Scientist: The target is a nucleotidyltransferase domain-containing protein from Caldicellulosiruptor, possibly just one domain of it: MKVETKKFGIEEEILDKIIEILKKYKQVKKACIFGSRARGDHKKASDVDICIWLEDDSENPIYKIEDELEEVNTILLFDIVAFNSITKESLKESIVKEGAVIYERENSREV

The starting design is a 67-residue minibinder: SAKDDRLDREYKEAIVELQESIADAKNKIRSKGSASEDDREDLAKLKSLLARRIVKYGKFLRKMAQQ

Predicted starting complex, target first:
């Protein structure tokens, strides 16, 4: 029996697939996991809460991302939100405080 | 296949776990006599997760039948 060291209670293979999908959408600047899986108090059946930050004035890819994530061979359910679409300030604050960045598009030049 | 059998069991277990969590959430509200905003949000989220899991399980079963 192998010991699985999983980030957020997600198998590393599945996390890699999530990141691969996000990388396909150039309008996605950054993504984090938040909620119970970021806090470490999730249950086996908990969803995976993902927040994405989009380029300004870009077409929102969230439904395409959701469709691709649903095809990953896992029982996990994904809940994707775009940060600027969130209307509850308390949720934005929780994401900033608790969110764990899993993907950030690299700038070709330091600011 | 053995991988499919494992996923099938995991789906069933997750559905049962969600059903139990929903029952517990309802009982918590009933024992308090009222539902807070957080209580309502928690219950709604659990119900949504259950419904989505059932749909995904149905898709999984159809894929297995199509082999």
């Amino acid at each position: 029996m192998k010991v699985e060291t999983k980030k957020f209670g997600i198998e590393e293979e599945i996390l890699d697939k999530i990141i691969e999908i996000l990388k396909k959408y150039k309008q996605v600047k950054k993504a984090c996991i938040f909620g119970s899986r970021a806090r470490g108090d999730h249950k086996k059946a908990s969803d995976v809460d993902i927040c994405i930050w989009l380029e300004d004035d870009s077409e929102n890819p969230i439904y395409k991302i959701e469709d691709e994530l649903e095809e990953v061979n896992t029982i996990l359910l994904f809940d994707i939100v775009a940060f600027n679409s969130i209307t509850k300030e308390s949720l934005k604050e929780s994401i900033v405080k608790e969110g764990a960045v899993i993907y950030e598009r690299e700038n070709s030049r330091e600011v | 296949s053995a991988k499919d059998d494992r996923l099938d069991r995991e789906y069933k277990e997750a559905i049962v776990e969600l059903q139990e969590s929903i029952a517990d959430a309802k009982n918590k509200i009933r024992s308090k006599g009222s539902a807070s905003e957080d209580d309502r949000e928690d219950l709604a989220k659990l119900k949504s997760l259950l419904a989505r899991r059932i749909v995904k399980y149905g898709k999984f079963l159809r894929k297995m039948a199509q082999q």

How does it sit?

Colleague: Every structure and outcome here is a computed prediction, not a measurement. The binder's first helix lays Glu10 and Tyr11 against target Ile75, and Glu17 and Leu18 against target Ala45, both in loops. From its second helix, Arg52, Arg53 and Lys56 reach the target's backbone around the Leu77 strand, while Lys45, Lys59 and Lys63 form salt bridges with target Asp47, Glu70 and Glu71, respectively.

Scientist: The first trial is Arg52 to Phe. The arginine rests on target Leu77 and hydrogen-bonds to the Phe78 backbone. Does predicted binding rise?

Colleague: No, it falls sharply, and the binder has no reliable placement. Phenylalanine cannot donate that hydrogen bond, and it probably suits the acidic surroundings less than a positive charge does.

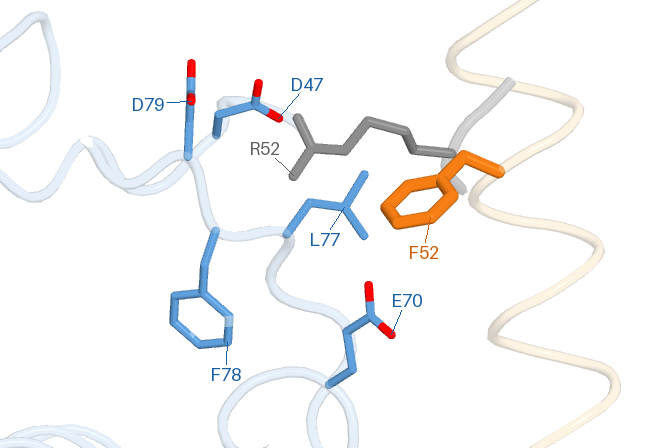
Arg52 to Phe near target Asp47, Leu77, Phe78 and Asp79, with the old side chain gray, the new one orange and target residues blue. Here and below, any dashes link polar atoms that lie close in one sampled model; the text counts only contacts that most of the models share.

Scientist: Binder Glu41, in the second helix, makes no lasting target contact. What happens to modelled affinity with Glu41 to Asn?

Colleague: It holds steady. Asparagine stays clear of the target too, so the charge seems dispensable.

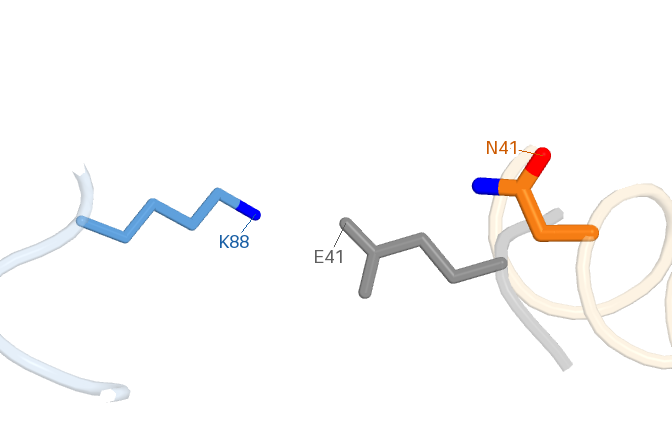
Glu41 to Asn, with target Lys88.

Scientist: Next is Glu41 to Asp with Lys56 to Gln. The lysine lies on target Leu77 and hydrogen-bonds to the backbone of Thr74 and Leu76. What is the expected outcome?

Colleague: Likely impaired, with no dependable pose. I suspect the shorter, neutral glutamine, since position 41 tolerated asparagine, but neither edit is tested alone.

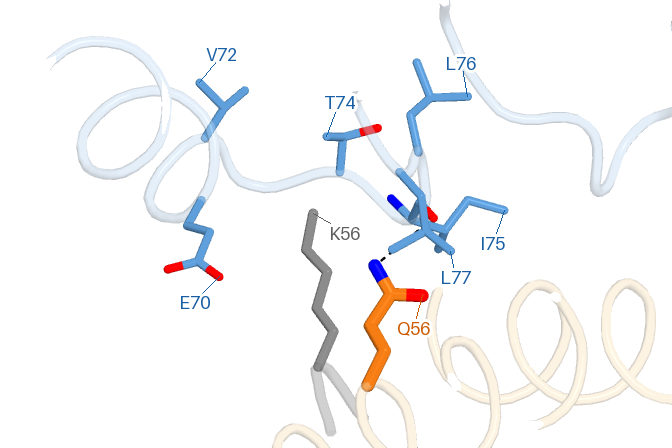
Lys56 to Gln, with target Glu70, Thr74, Leu76 and Leu77.

Scientist: Binder Leu18 leans on target Ala45. Is Leu18 to Met predicted to be stronger, weaker or unchanged?

Colleague: Stronger, and it becomes the current lead. Methionine keeps that contact, binder Glu17 gains a hydrogen bond to the Ala45 backbone, and binder Lys59 loses its salt bridge to target Glu70. The flexible side chain may let the helix settle differently in this design.

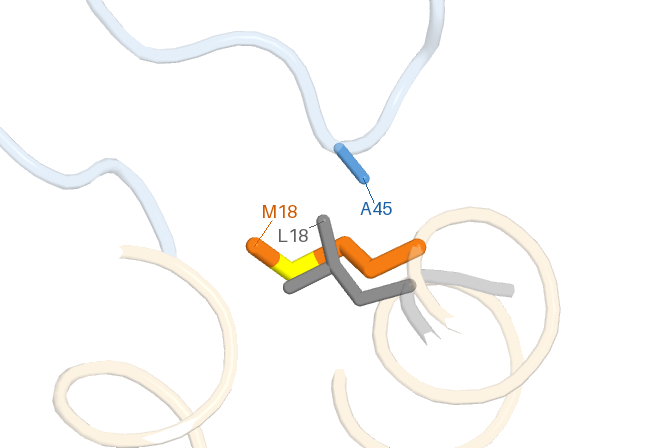
Leu18 to Met, beside target Ala45.

Scientist: Besides that hydrogen bond, binder Glu17 nestles against target Lys43, Lys44 and Ala45. Is Glu17 to Arg a predicted gain or loss?

Colleague: Seemingly a loss. Arginine finds no stable contact, and binder Arg53 stops resting on target Ala45. The loop's lysines plausibly welcome an acid and repel another positive charge.

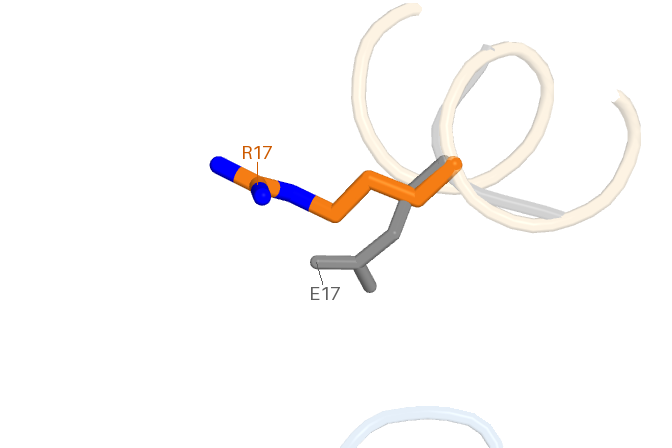
Glu17 to Arg, with the old binder laid onto the new pose and no target residue close enough to draw.

Scientist: Binder Ala14, in the first helix, only grazes target Ala45 and Ile75. Does predicted binding rise after Ala14 to Val?

Colleague: No, it stays flat. Valine packs against target Lys44 and Ala45, and binder Lys3 gains a salt bridge to target Glu13, but binder Glu17 loses its hydrogen bond to Ala45. These changes may cancel.

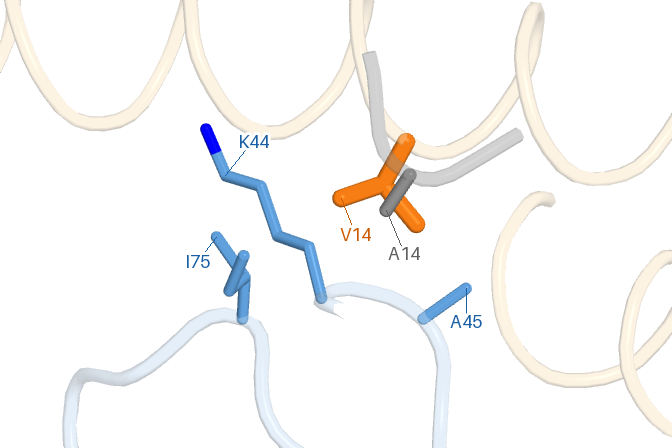
Ala14 to Val, with target Lys44, Ala45 and Ile75.

Scientist: Now Tyr11 to Arg with Lys45 to Glu. The tyrosine covers target Ile75, and the lysine here just brushes target Asp47 and Asp79. What happens to modelled affinity?

Colleague: It falls steeply, and no trustworthy pose emerges. Either edit could be responsible: one replaces a ring on a hydrophobic residue with a charge, and the other puts an acid beside aspartates.

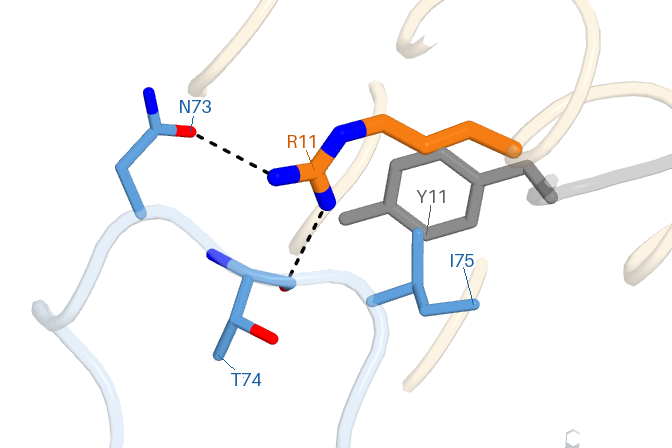
Tyr11 to Arg, with target Asn73, Thr74 and Ile75.

Scientist: Binder Leu49, in the second helix, sits against target Asp47. How should Leu49 to Asn compare with the current lead?

Colleague: It is predicted to be comparable. Asparagine hydrogen-bonds to Asp47 and packs against target Leu77, perhaps making up for the lost hydrophobic bulk. The methionine design remains the current lead.

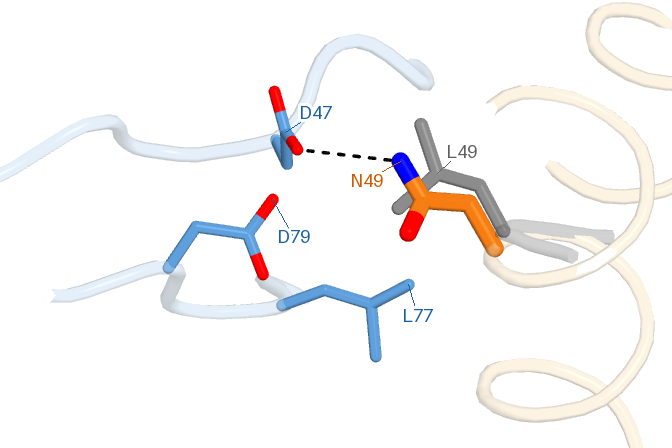
Leu49 to Asn, with target Asp47, Leu77 and Asp79.

Scientist: Binder Lys3, early in the first helix, skims target Asn73. Is Lys3 to Leu modelled as stronger, weaker or unchanged?

Colleague: Unchanged. Leucine's contact with Asn73 is just as faint, which suggests a peripheral position.

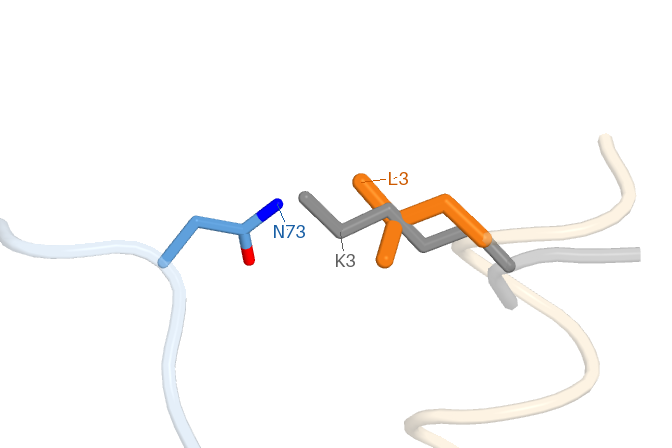
Lys3 to Leu, near target Asn73.

Scientist: Binder Arg53 hydrogen-bonds to the backbone of target Ala45 and Ile75, and rests on Ala45 and Leu77. Is Arg53 to Gln a predicted gain or loss?

Colleague: Seemingly a gain, and it joins Met18 in the current lead. Glutamine keeps the Ile75 hydrogen bond and the Leu77 packing but gives up Ala45. Lost contacts don't explain an improvement, though a smaller, neutral side chain may be easier to bury between these loops.

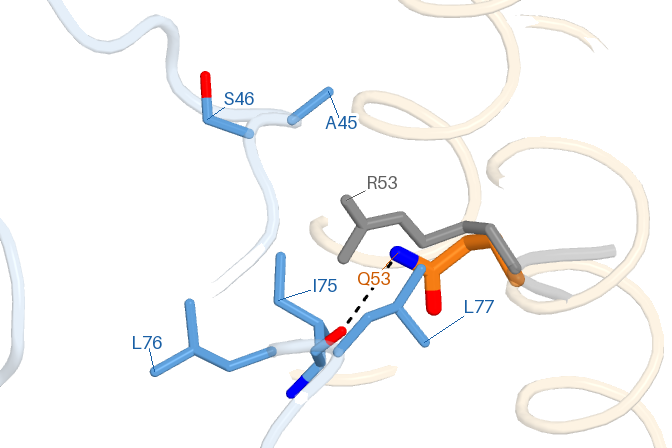
Arg53 to Gln, with target Ala45, Ile75 and Leu77.

Scientist: On this current lead, take Lys3 to Leu with Asp42 to His. Lys3 lightly touches target Glu13 and Asn73, while Asp42, in the second helix, has no persistent contact. Does predicted binding rise?

Colleague: No, it stays flat. Leucine grazes only Asn73, and histidine stays off the target. Binder Glu17 gains a hydrogen bond to the target's Lys44 backbone, and binder Lys56 trades its bond to target Leu76 for packing on Ile75, apparently to no net effect.

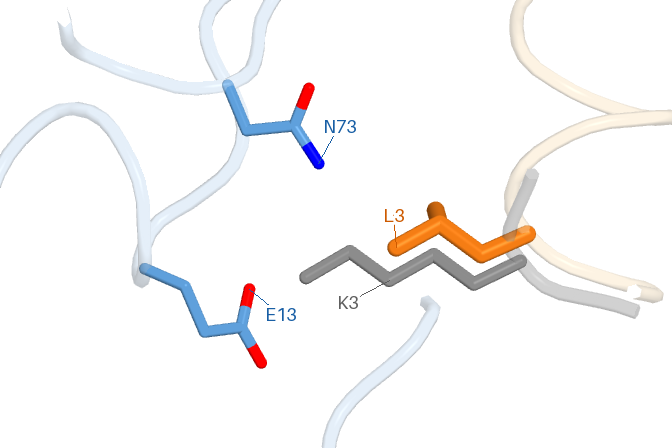
Lys3 to Leu, with target Glu13 and Asn73.

Scientist: What happens to modelled affinity if Lys3 to Leu comes with Lys28 to His, at a first-helix position with no regular target contact?

Colleague: It holds steady. Leucine again skims Asn73, and histidine engages nothing. The same shifts at binder Glu17 and Lys56 appear, plus a salt bridge from Lys56 to target Glu70, so an added salt bridge need not signal progress.

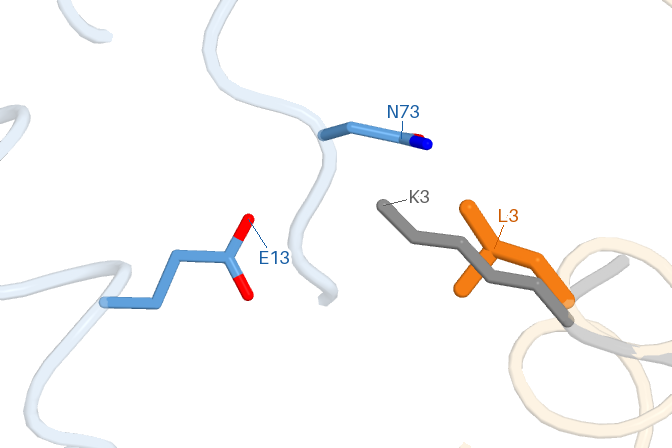
Lys3 to Leu in this pairing, with target Glu13 and Asn73.

Scientist: And what is expected of Lys3 to Leu alone on the current lead?

Colleague: Likely comparable. The faint Asn73 contact remains, the Glu13 one goes, and binder Lys56 picks up packing on target Ile75. Position 3 seems to matter little, and none of these leucine variants is carried forward.

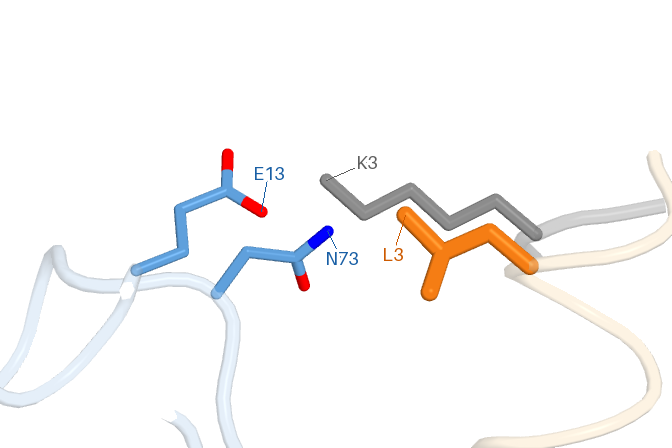
Lys3 to Leu alone, with target Glu13 and Asn73.

Scientist: Asp42 to Glu with Gly58 to Glu changes second-helix residues that don't engage the target. Is the prediction stronger, weaker or unchanged?

Colleague: Unchanged. Neither glutamate settles on the target. Glutamate generally suits a helix better than aspartate or glycine, but no benefit shows here.

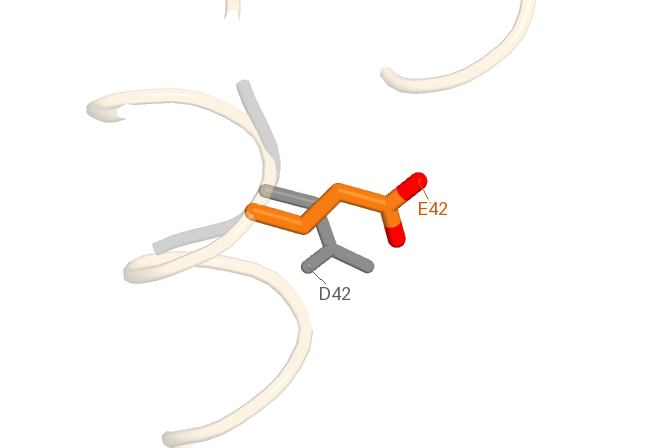
Asp42 to Glu, with no target residue close enough to draw.

Scientist: In the current lead, binder Tyr11 covers target Ile75 and hydrogen-bonds to the Thr74 backbone. Is Tyr11 to Phe a predicted gain or loss?

Colleague: Seemingly a loss. The ring still lies on Ile75, but the hydrogen bond disappears. Only the hydroxyl is removed, so it probably helps hold the ring against this loop.

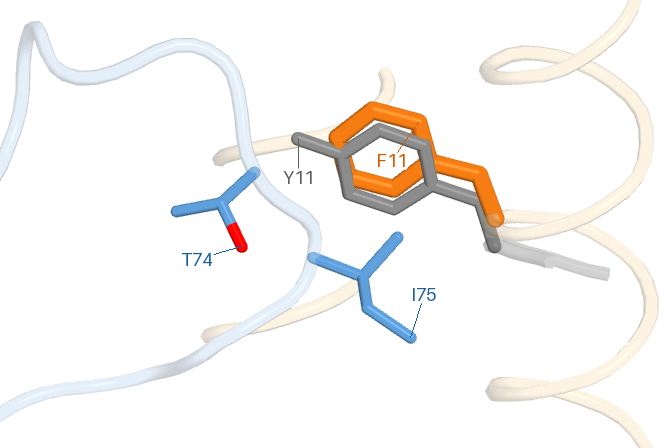
Tyr11 to Phe, with target Thr74 and Ile75.

Scientist: Binder Lys47, in the second helix, has no lasting partner on the target. Does predicted binding rise after Lys47 to Gln?

Colleague: No, it stays flat. Glutamine has no partner either, so this charge appears unimportant to the interface.

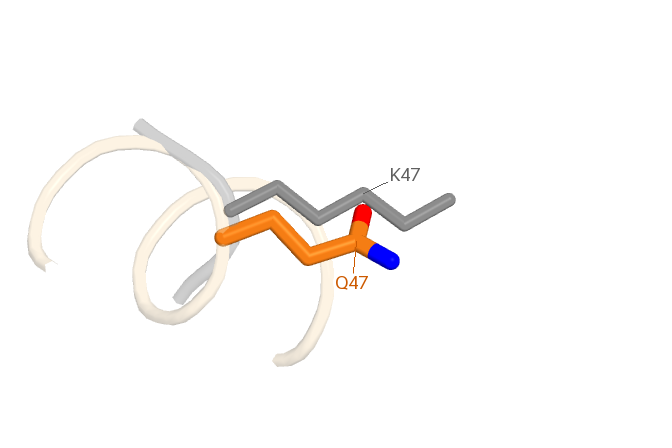
Lys47 to Gln, with no target residue near enough to show.

Scientist: Binder Arg30, in the first helix, is also off the interface. What happens to modelled affinity with Arg30 to Lys?

Colleague: It holds steady. Lysine keeps the charge and stays away from the target, so presumably little changes.

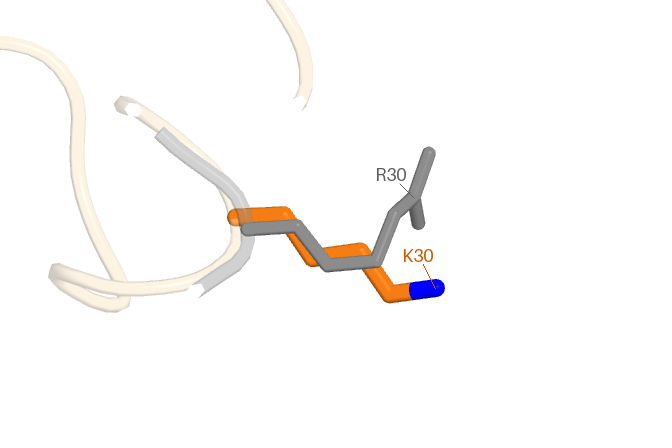
Arg30 to Lys, with no target residue within drawing range.

Scientist: Consider Met18 to Leu with Lys26 to Ile, both in the first helix. The methionine rests on target Ala45, and the lysine makes no consistent contact. What is expected against the current lead?

Colleague: Likely improved, and both edits are kept. Leucine packs against Ala45, while isoleucine stays off the target. Binder Glu17 gains a hydrogen bond to the target's Lys44 backbone, and binder Lys56 exchanges its bonds to target Thr74 and Leu76 for packing on Ile75. Similar shifts brought no gain earlier, so the contacts don't explain this result, and neither edit can take the credit alone. Methionine's earlier advantage may depend on the rest of the design.

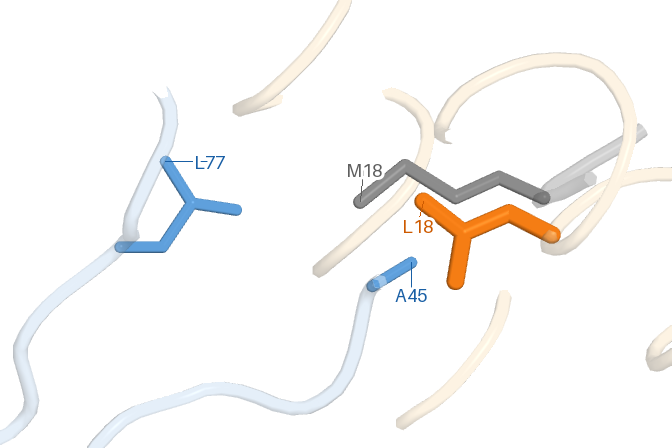
Met18 to Leu, with target Ala45 and Leu77.

Scientist: Which design is best overall?

Colleague: That one, which has a confident modelled interface and is predicted to bind far better than the start. With Leu18 restored, it differs only by Lys26 to Ile and Arg53 to Gln: SAKDDRLDREYKEAIVELQESIADAINKIRSKGSASEDDREDLAKLKSLLARQIVKYGKFLRKMAQQ

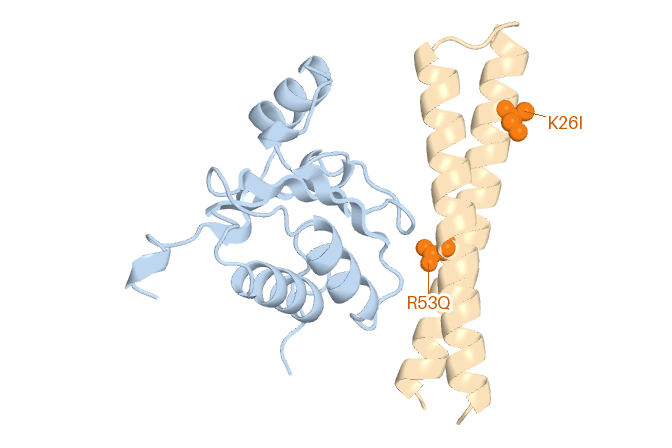
The whole final complex, with the target pale blue, the binder pale orange and side chains that differ from the start as orange spheres.

Scientist: So what does this target want from a binder?

Colleague: Along the second helix, the predictions favor positive side chains facing the target's acids. Binder Arg52 has the clearest support: it lies on target Leu77, hydrogen-bonds to the Phe78 backbone and ends up paired with Asp79. Binder Lys45 pairs with target Asp47 and Asp79, and Lys56 with Glu70, though both were only changed alongside other edits. At position 53, neutral glutamine is favored over arginine and still reaches the target's Ile75 backbone. Position 49 accepts leucine or asparagine.

Along the first helix, they favor an acid at 17 against the target's Lys43 to Ala45 loop, and leucine or methionine at 18 on Ala45. Tyrosine is preferred at 11, over target Ile75, although its hydrogen bond is not seen in every model, including the final one. Binder Arg6, Glu13 and Ser21 add untested polar contacts with target Glu11, Lys44 and Lys43, respectively.

The predictions argue against phenylalanine at 52 or 11 and arginine at 17, and they suggest caution with arginine at 11, an acid at 45 or glutamine at 56. Edits at the fringe or away from the interface mostly change little, with Ile26 a possible exception.